# Side-chain replacements in a nanobody against a Ferrimonas DUF2057 protein

The starting design was a 113-residue nanobody that rested all three CDR loops and part of its framework against the strands and neighbouring loops of its target, a DUF2057 domain-containing protein from Ferrimonas. All structures and binding effects described here came from computation rather than measurement.

Target sequence: MKTLFSAMIIATSAFSASAATLSLPSSVWATSLNGEPVSPFASELPIGNGTQVVELRYSELLQLNPEDHEMVTSAPLYLSFNEDGSEQYQLLLPDLEDEQAVRQFAAKPRFTLRSEHGTLTSSQLGLSDMLVAFARMQAQHH

Starting nanobody: QVQLQESGGGLVQPGGSLRLSCAASGTKYALIFMGWYRQAPGKERELVASIMPRGKIKYAESVEGRFTISRDNVKNTLYLQMNSLKPEDTAMYYCRDFQGGSWGQGTQVTVSS

Modelled complex:
């Protein structure tokens, strides 16, 4: 466990070349995997056995005009899934055709997770989703 | 509060090279979303290169193939290697942290014979 985050080599026991991987879209980056920090610069994550939990954010640099840009970044999103024995997993985005689509997606990201066997079921929880769900439960309970 | 300090500018002849550095301080976080801008006299500031967490790098068309952006996460430093410099690359070059919106004070690059 904290044995050496120095082995932060993503390849902990075996080299990544022999491990399953999750590929991220260019606008999506991870900050943790299964409770351990990961480099936000990694484009692929090593996927182990069992339930996987990835902390993700979506970011896009919008050009407002030729001279001006804005970084749009989502709140953290926690993606959880059970690996299915595949060697390759892909996280996919919908087509985001304009600035409004980007802003709406960043406010409430929703990804498609695919493996060699098709689309995988995942739990995708963010703070906004948690607050809305809690508020609805409280309103219904009373 | 992030503080950014550019360095490495100077006077160079056409065809020459310079390496700009942007050192960051005042933050406990890795600077994940960074870019280089430039502003020539009488012109608007323009994005020259940007680097994103997944290694996604974008360049302005005018510098693609000649400039290389990179970063050293240990030193918390952003770099811009500028090769095959042209007179139109003459400008004040600024480092930017996109997350906090901070700018450095700039380093002058002058390409002239």
């Amino acid at each position: 466990m904290k044995t050496l985050f120095s082995a932060m080599i993503i390849a902990t026991s075996a080299f990544s070349a022999s491990a399953a991987t999750l590929s991220l879209p260019s606008s999506v980056w991870a900050t943790s995997l299964n409770g351990e920090p990961v480099s936000p610069f990694a484009s692929e994550l090593p996927i182990g056995n069992g339930t996987q939990v990835v902390e993700l954010r979506y970011s896009e640099l919008l050009q407002l005009n030729p001279e001006d840009h804005e970084m749009v970044t989502s709140a953290p999103l926690y993606l959880s899934f059970n690996e299915d024995g595949s060697e390759q997993y892909q996280l996919l985005l919908p087509d985001l055709e304009d600035e409004q689509a980007v802003r709406q997606f960043a406010a409430k990201p929703r990804f498609t997770l695919r493996s060699e066997h098709g689309t995988l079921t995942s739990s995708q929880l963010g703070l906004s989703d948690m607050l809305v769900a809690f508020a609805r439960m409280q309103a219904q309970h009373h | 509060q992030v503080q950014l300090q550019e360095s490495g500018g100077g006077l160079v002849q056409p065809g020459g090279s310079l390496r700009l550095s942007c050192a960051a301080s005042g933050t406990k976080y890795a600077l994940i979303f960074m870019g280089w801008y430039r502003q020539a006299p009488g012109k608007e500031r323009e994005l020259v290169a940007s680097i994103m967490p997944r290694g996604k790098i974008k360049y302005a068309e005018s510098v693609e193939g000649r400039f290389t952006i990179s970063r050293d996460n240990v030193k918390n430093t952003l770099y811009l290697q500028m090769n095959s410099l042209k007179p139109e690359d003459t400008a004040m070059y600024y480092c930017r942290d996109f997350q906090g919106g901070s700018w450095g004070q700039g380093t002058q690059v002058t390409v002239s014979s």

Numbering runs sequentially along each chain, with no antibody scheme. The binder's Ile32, Phe33 and Pro53 gathered around target Trp29, while its Phe33, Met52 and Phe98 covered target Met71. Binder Arg54 hydrogen-bonded to the backbone of target Pro25 and Val28. From the framework, Tyr37 hydrogen-bonded to target His69, and Arg71 and Asn73 lay against target Phe41.

## Round 1: Leu32, Asp54 and Tyr98

With leucine in place of the binder's Ile32, aspartate in place of Arg54 and tyrosine in place of Phe98, the variant scored below the starting design. It had no reliable placement on the target. Aspartate lacks arginine's hydrogen-bond donors, which may have mattered at the target backbone, but the three effects could not be separated.

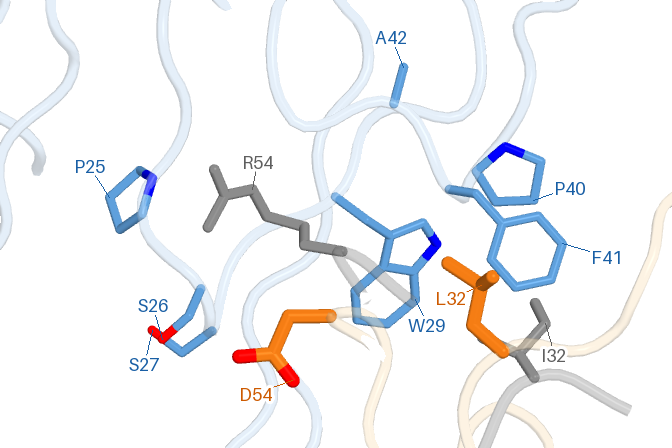
Aspartate in place of Arg54 and leucine in place of Ile32 near target Pro25, Ser26, Trp29 and Pro40, with old side chains gray, new ones orange and target residues blue. Throughout, dashed lines are the polar contacts of just the one model drawn; the text counts only contacts that most of the models share.

## Round 2: Thr32, Lys53 and Asp55

Threonine in place of Ile32, lysine in place of Pro53 and aspartate in place of Gly55 together ranked worse. The binding geometry became uncertain. Ile32 and Pro53 had both touched target Trp29, so polar groups there plausibly suited the ring poorly. Gly55 had made no consistent contact, though replacing a glycine can strain a loop.

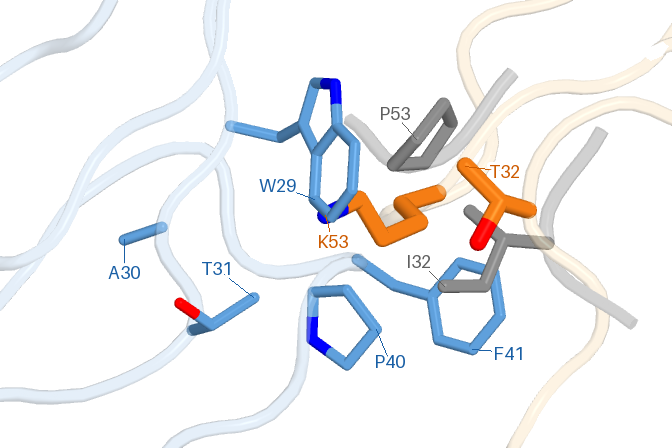
Lysine in place of Pro53 and threonine in place of Ile32, overlaid on the earlier pose near target Trp29, Pro40 and Phe41.

## Round 3: Tyr33, Tyr50 and Phe54

Predicted binding was weaker with tyrosine in place of both Phe33 and Ser50, plus phenylalanine in place of Arg54. No dependable complex emerged. Ser50 had only grazed target Leu61, and a ring there may have crowded the interface. Phenylalanine also could not supply Arg54's side-chain hydrogen bonds.

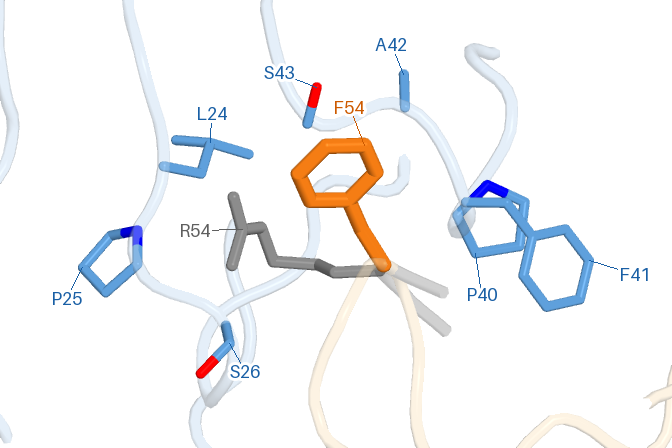
Phenylalanine in place of Arg54 near target Pro25, Ser26 and Ser43.

## Round 4: Tyr33

Tyrosine in place of Phe33, on its own, ranked worse. Phe33 had nestled among target Trp29, Ser59 and Met71, and one added hydroxyl was enough to leave the binder's position in doubt. That suggested a snug site with little room for a polar tip.

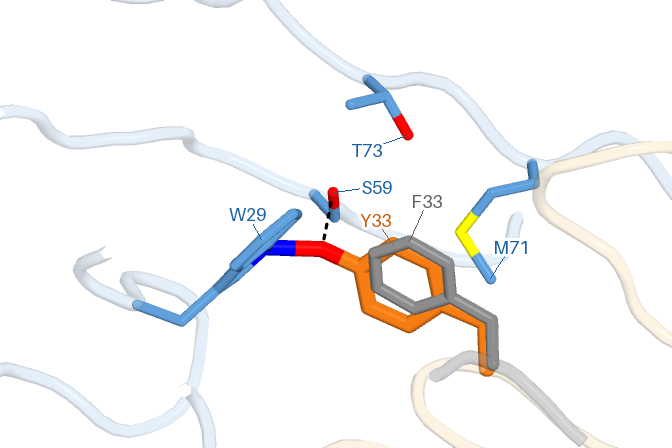
Tyrosine in place of Phe33 among target Trp29, Ser59, Met71 and Thr73.

## Round 5: Tyr33, Phe56 and Ile98

Tyrosine in place of Phe33, phenylalanine in place of Lys56 and isoleucine in place of Phe98 scored below the working design, still the original. Again the model could not settle on an arrangement. Tyr33 alone had done that, so little could be learned about changing Lys56 at target Ser26, or Phe98 at target Leu61 and Met71.

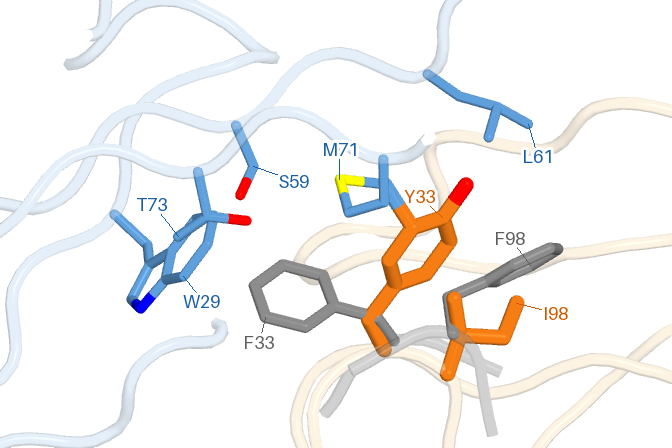
Tyrosine in place of Phe33 and isoleucine in place of Phe98 near target Trp29, Leu61 and Met71.

## Round 6: Pro56

Proline in place of Lys56 ranked about level with the working design and was not kept. The hydrogen bond to target Ser26 disappeared, binder Met52 shifted from target Met71 to Ser59, and binder Tyr29 picked up target Pro40. The lysine's bond was apparently dispensable, or the new contacts offset its loss.

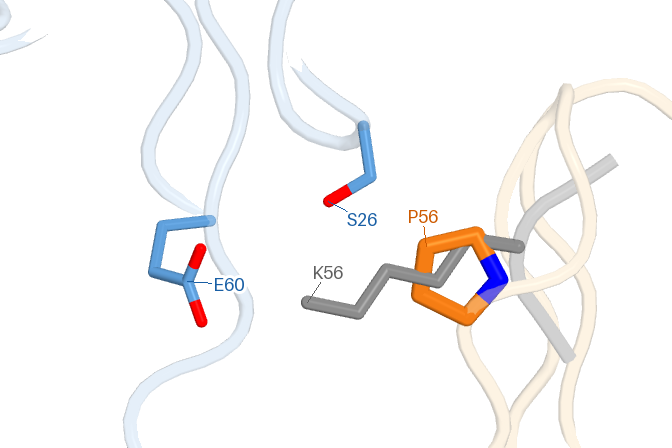
Proline in place of Lys56 near target Ser26 and Glu60.

## Round 7: Phe52, Glu54 and Tyr98

Phenylalanine in place of Met52, glutamate in place of Arg54 and tyrosine in place of Phe98 gave weaker predicted binding. The docking was too uncertain to read contacts from. As in round 1, an acid at 54, probably a poor partner for backbone carbonyls, came with a hydroxyl at 98. Either, or the rigid ring replacing Met52 beside target Met71, could have been responsible.

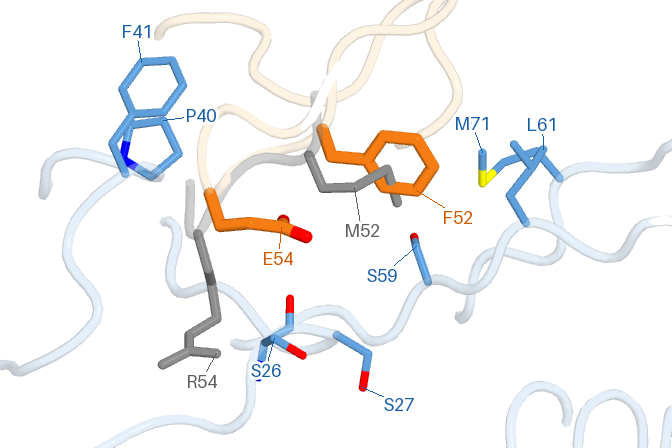
Glutamate in place of Arg54 and phenylalanine in place of Met52 near target Ser26, Leu61 and Met71.

## Round 8: Leu32

Leucine in place of Ile32, alone this time, scored above the working design and succeeded it. Isoleucine had touched target Trp29 and Pro40, whereas leucine lay against Pro40 and Phe41. Branching farther from the backbone probably helped it reach this hydrophobic loop. The result also pointed to the other two replacements as the trouble in round 1.

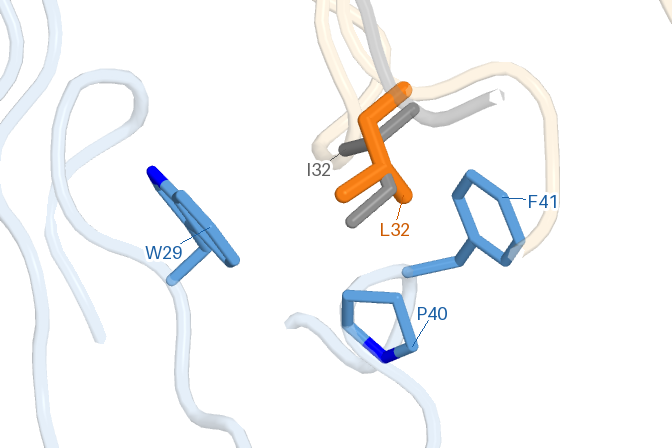
Leucine in place of Ile32 beside target Trp29, Pro40 and Phe41.

## Round 9: Phe32, Ile54 and Leu58

Phenylalanine in place of Leu32, isoleucine in place of Arg54 and leucine in place of Lys58 ranked far worse. No trustworthy binding mode remained. In the working design, Arg54 hydrogen-bonded to the backbone of target Leu24, Pro25, Val28 and Ala42, which an isoleucine side chain cannot do. Phe32 may also have been too bulky, while Lys58 had been only marginally in contact.

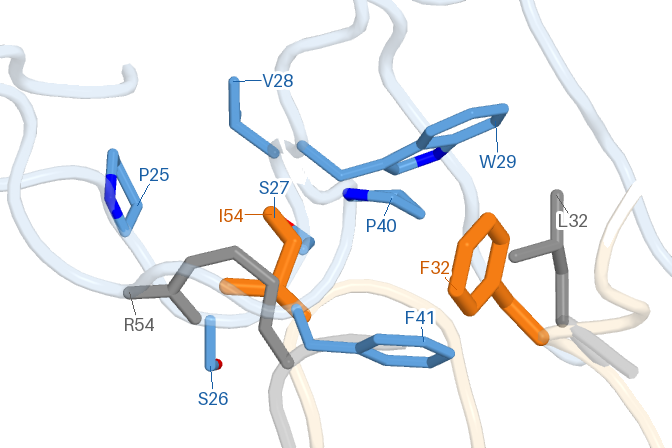
Isoleucine in place of Arg54 and phenylalanine in place of Leu32, overlaid on the earlier pose near target Pro25, Val28, Trp29 and Phe41.

## Round 10: Val53

Predicted binding was far stronger with valine in place of Pro53, and this became the working design. The contacts did not explain the gain: both residues touched target Trp29, Pro40 and Phe41, and binder Arg54 actually lost its contact with Trp29. Valine may have filled the hydrophobic patch better, or removing proline's ring may have let CDR2 relax.

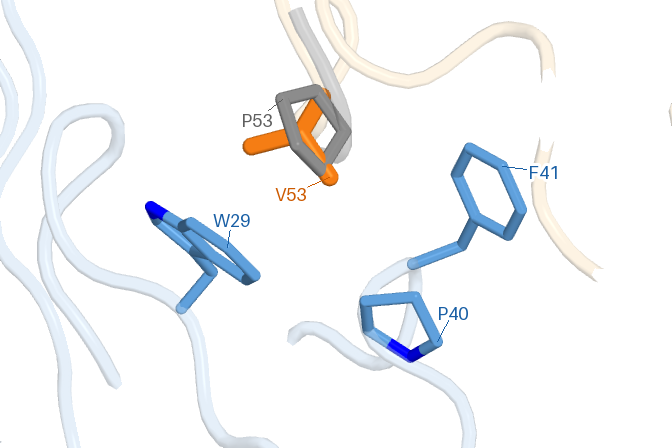
Valine in place of Pro53 against target Trp29, Pro40 and Phe41.

## Round 11: Ser31, Met32 and Gln54

Serine in place of Leu31, methionine in place of Leu32 and glutamine in place of Arg54 ranked better, and all three were carried forward. Position 31 still only brushed target Phe41. Met32 covered target Trp29, Pro40 and Phe41, as leucine had by then. Gln54 kept the backbone bonds to target Pro25 and Val28 but dropped those to Leu24 and Ala42.

Binder Tyr37 regained its bond to target His69, and binder Lys56 touched target Ser26 again. No single replacement could be credited, but a positive charge at 54 was evidently not essential.

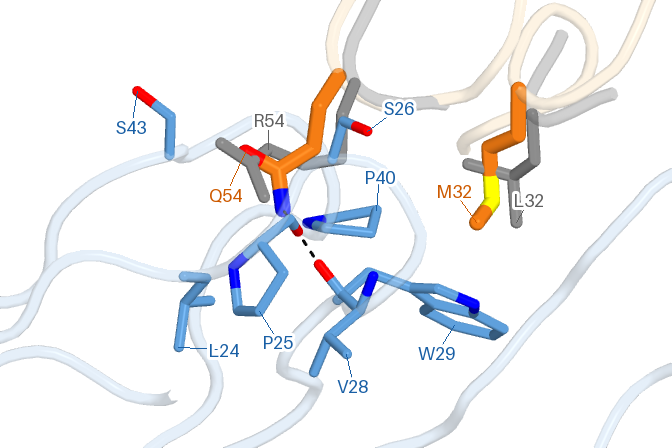
Glutamine in place of Arg54 and methionine in place of Leu32 near target Pro25, Val28, Trp29 and Pro40.

## Round 12: His98

Histidine in place of Phe98 scored below the working design. It still touched target Leu61 and Met71, but a smaller, polar ring probably suited those greasy side chains less well. Binder Tyr37 also lost target His69, and binder Met52 moved from target Leu61 to Ser59 and Glu60. A new bond from Gln54 to the backbone of target Ser43 did not compensate.

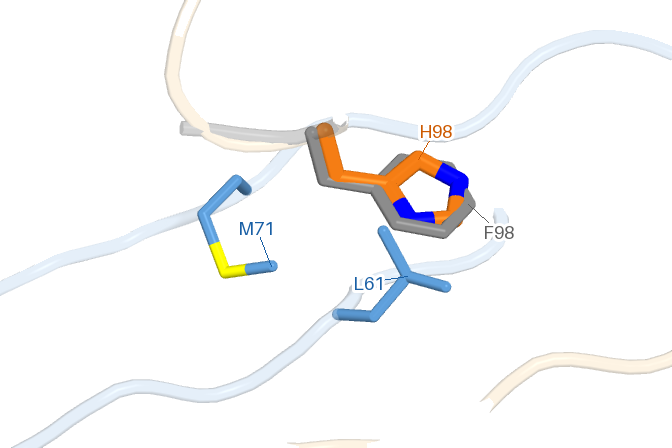
Histidine in place of Phe98 beside target Leu61 and Met71.

## Round 13: Asn54

Asparagine in place of Gln54 weakened predicted binding. The amide kept both backbone bonds, to target Pro25 and Val28, and stayed against Ser26, but no longer reached Ser43. Being one carbon shorter, it probably filled the space between the two target loops less completely.

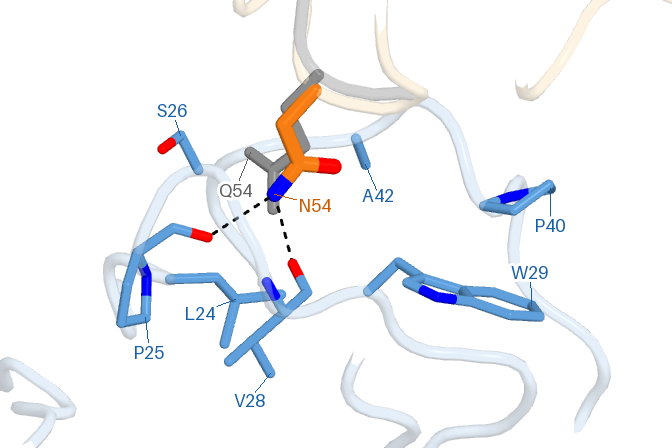
Asparagine in place of Gln54 near target Pro25, Ser26 and Val28.

## Round 14: Gln53

With glutamine in place of Val53, the design ranked worse. Glutamine kept target Trp29 and added hydrogen bonds to the backbone of Ser26 and Val28, but gave up Pro40 and Phe41. Binder Lys56 also came away from target Ser26. Hydrophobic coverage here seemed to be worth more than extra hydrogen bonds.

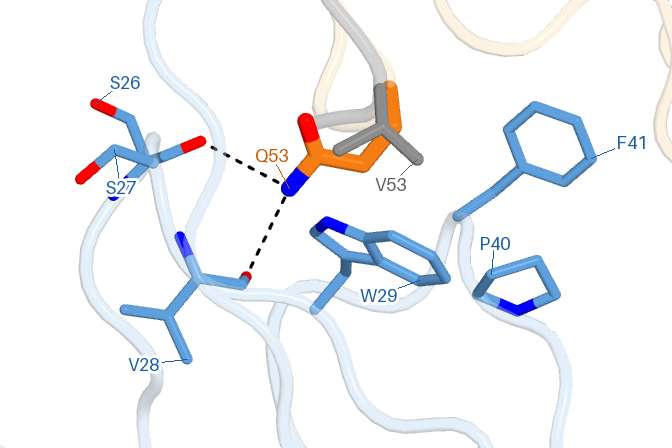
Glutamine in place of Val53 near target Ser26, Val28, Trp29, Pro40 and Phe41.

## Round 15: Ile31, Asn54 and Met98

Isoleucine in place of Ser31, asparagine in place of Gln54 and methionine in place of Phe98 scored far below the working design. Ile31 remained peripheral. Asn54 lost target Ser43 and the bond to Val28, Met98 held target Leu61 but not Met71, and binder Tyr37 lost target His69. The drop exceeded that for Asn54 alone, plausibly because two parts of the interface loosened together.

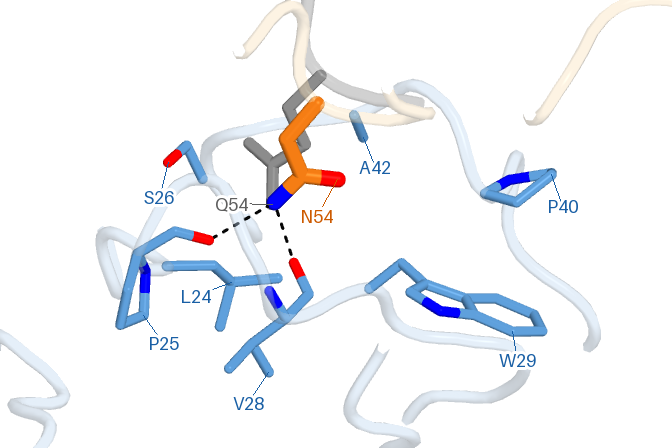
Asparagine in place of Gln54 near target Pro25, Ser26, Val28 and Ala42.

## Round 16: Val31, His54 and Leu99

Valine in place of Ser31, histidine in place of Gln54 and leucine in place of Gln99 strengthened predicted binding, making this the working design. Val31 hardly met the target. His54 bonded to the backbone of target Val28 and Phe41 and lay against Ser26, Trp29 and Ser43. Leu99 settled onto target Trp29 and Thr73, where glutamine had only skimmed Trp29.

Binder Met52 lost target Met71 and binder Lys56 lost target Ser26. Fuller burial of Trp29 may have outweighed those losses, though none of the replacements was tested alone.

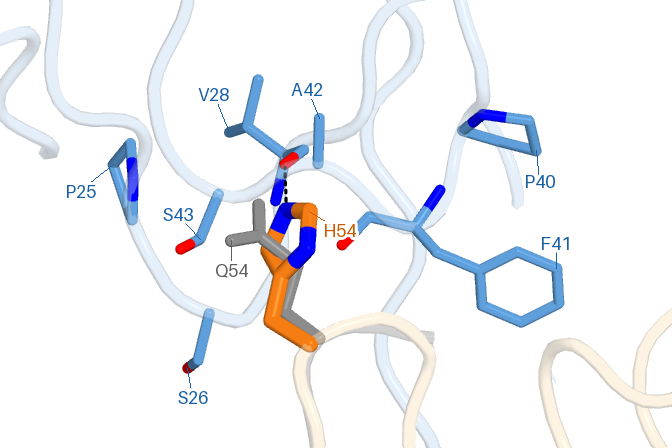
Histidine in place of Gln54 among target Ser26, Val28, Phe41 and Ser43.

## Round 17: Leu33, Tyr96 and Phe99

Leucine in place of Phe33, tyrosine in place of Arg96 and phenylalanine in place of Leu99 ranked worse. Leu33 fell short of target Met71, Tyr96 lost arginine's faint contact with target His69, and Phe99 kept target Trp29 but exchanged Thr73 for Arg57.

Binder His54 lost its bond to target Phe41, and binder Phe98 lost target Leu61. Binder Glu46 came against target Pro66 and the like-charged Glu67. Thinner packing and charge repulsion could both have contributed.

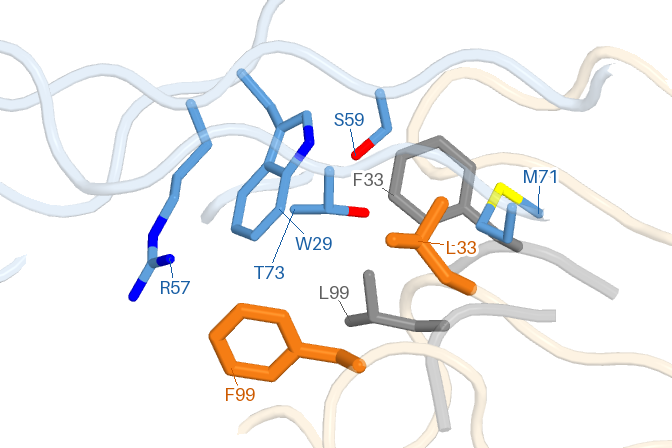
Leucine in place of Phe33 and phenylalanine in place of Leu99 near target Trp29, Arg57, Met71 and Thr73.

## The final design

The design from round 16 was the best overall. It ranked far better than the start and had a confidently predicted interface, differing by Val31, Met32, Val53, His54 and Leu99.

Final nanobody: QVQLQESGGGLVQPGGSLRLSCAASGTKYAVMFMGWYRQAPGKERELVASIMVHGKIKYAESVEGRFTISRDNVKNTLYLQMNSLKPEDTAMYYCRDFLGGSWGQGTQVTVSS

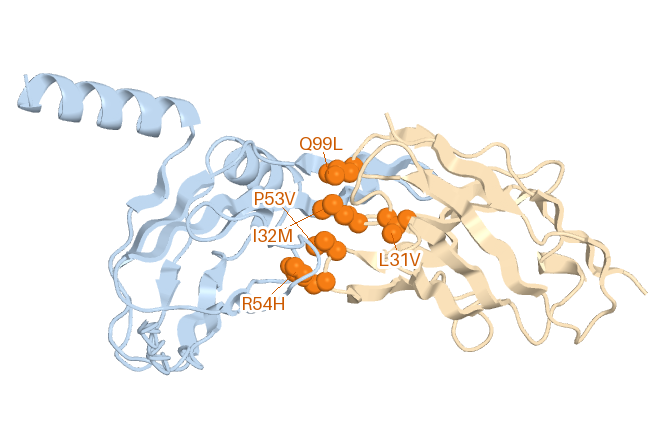
The final complex, with the target pale blue, the binder pale orange and side chains that differ from the start shown as orange spheres.

## What this target wants from a binder

The predictions favored hydrophobic side chains of moderate size around target Trp29, Pro40 and Phe41: leucine or methionine at binder position 32 and valine at 53. Leucine at 99 extended that cover to target Thr73, though it arrived with other replacements. Phenylalanine was preferred at both 33 and 98, spanning target Trp29, Ser59, Leu61 and Met71.

At binder position 54, they favored a hydrogen-bond donor able to reach both the backbone around target Val28 and the loop holding Ser43. Arginine, glutamine and histidine all did so. Binder Tyr37's bond to target His69 also looked worth preserving, while positions 31 and 56 seemed to carry little of the interface.

The predictions argued against tyrosine at binder position 33, glutamine at 53, asparagine at 54 and histidine at 98, each tested alone. Acidic or purely hydrophobic residues at 54, and glutamate brought near target Glu67, also looked best avoided, although that evidence came only from combined replacements.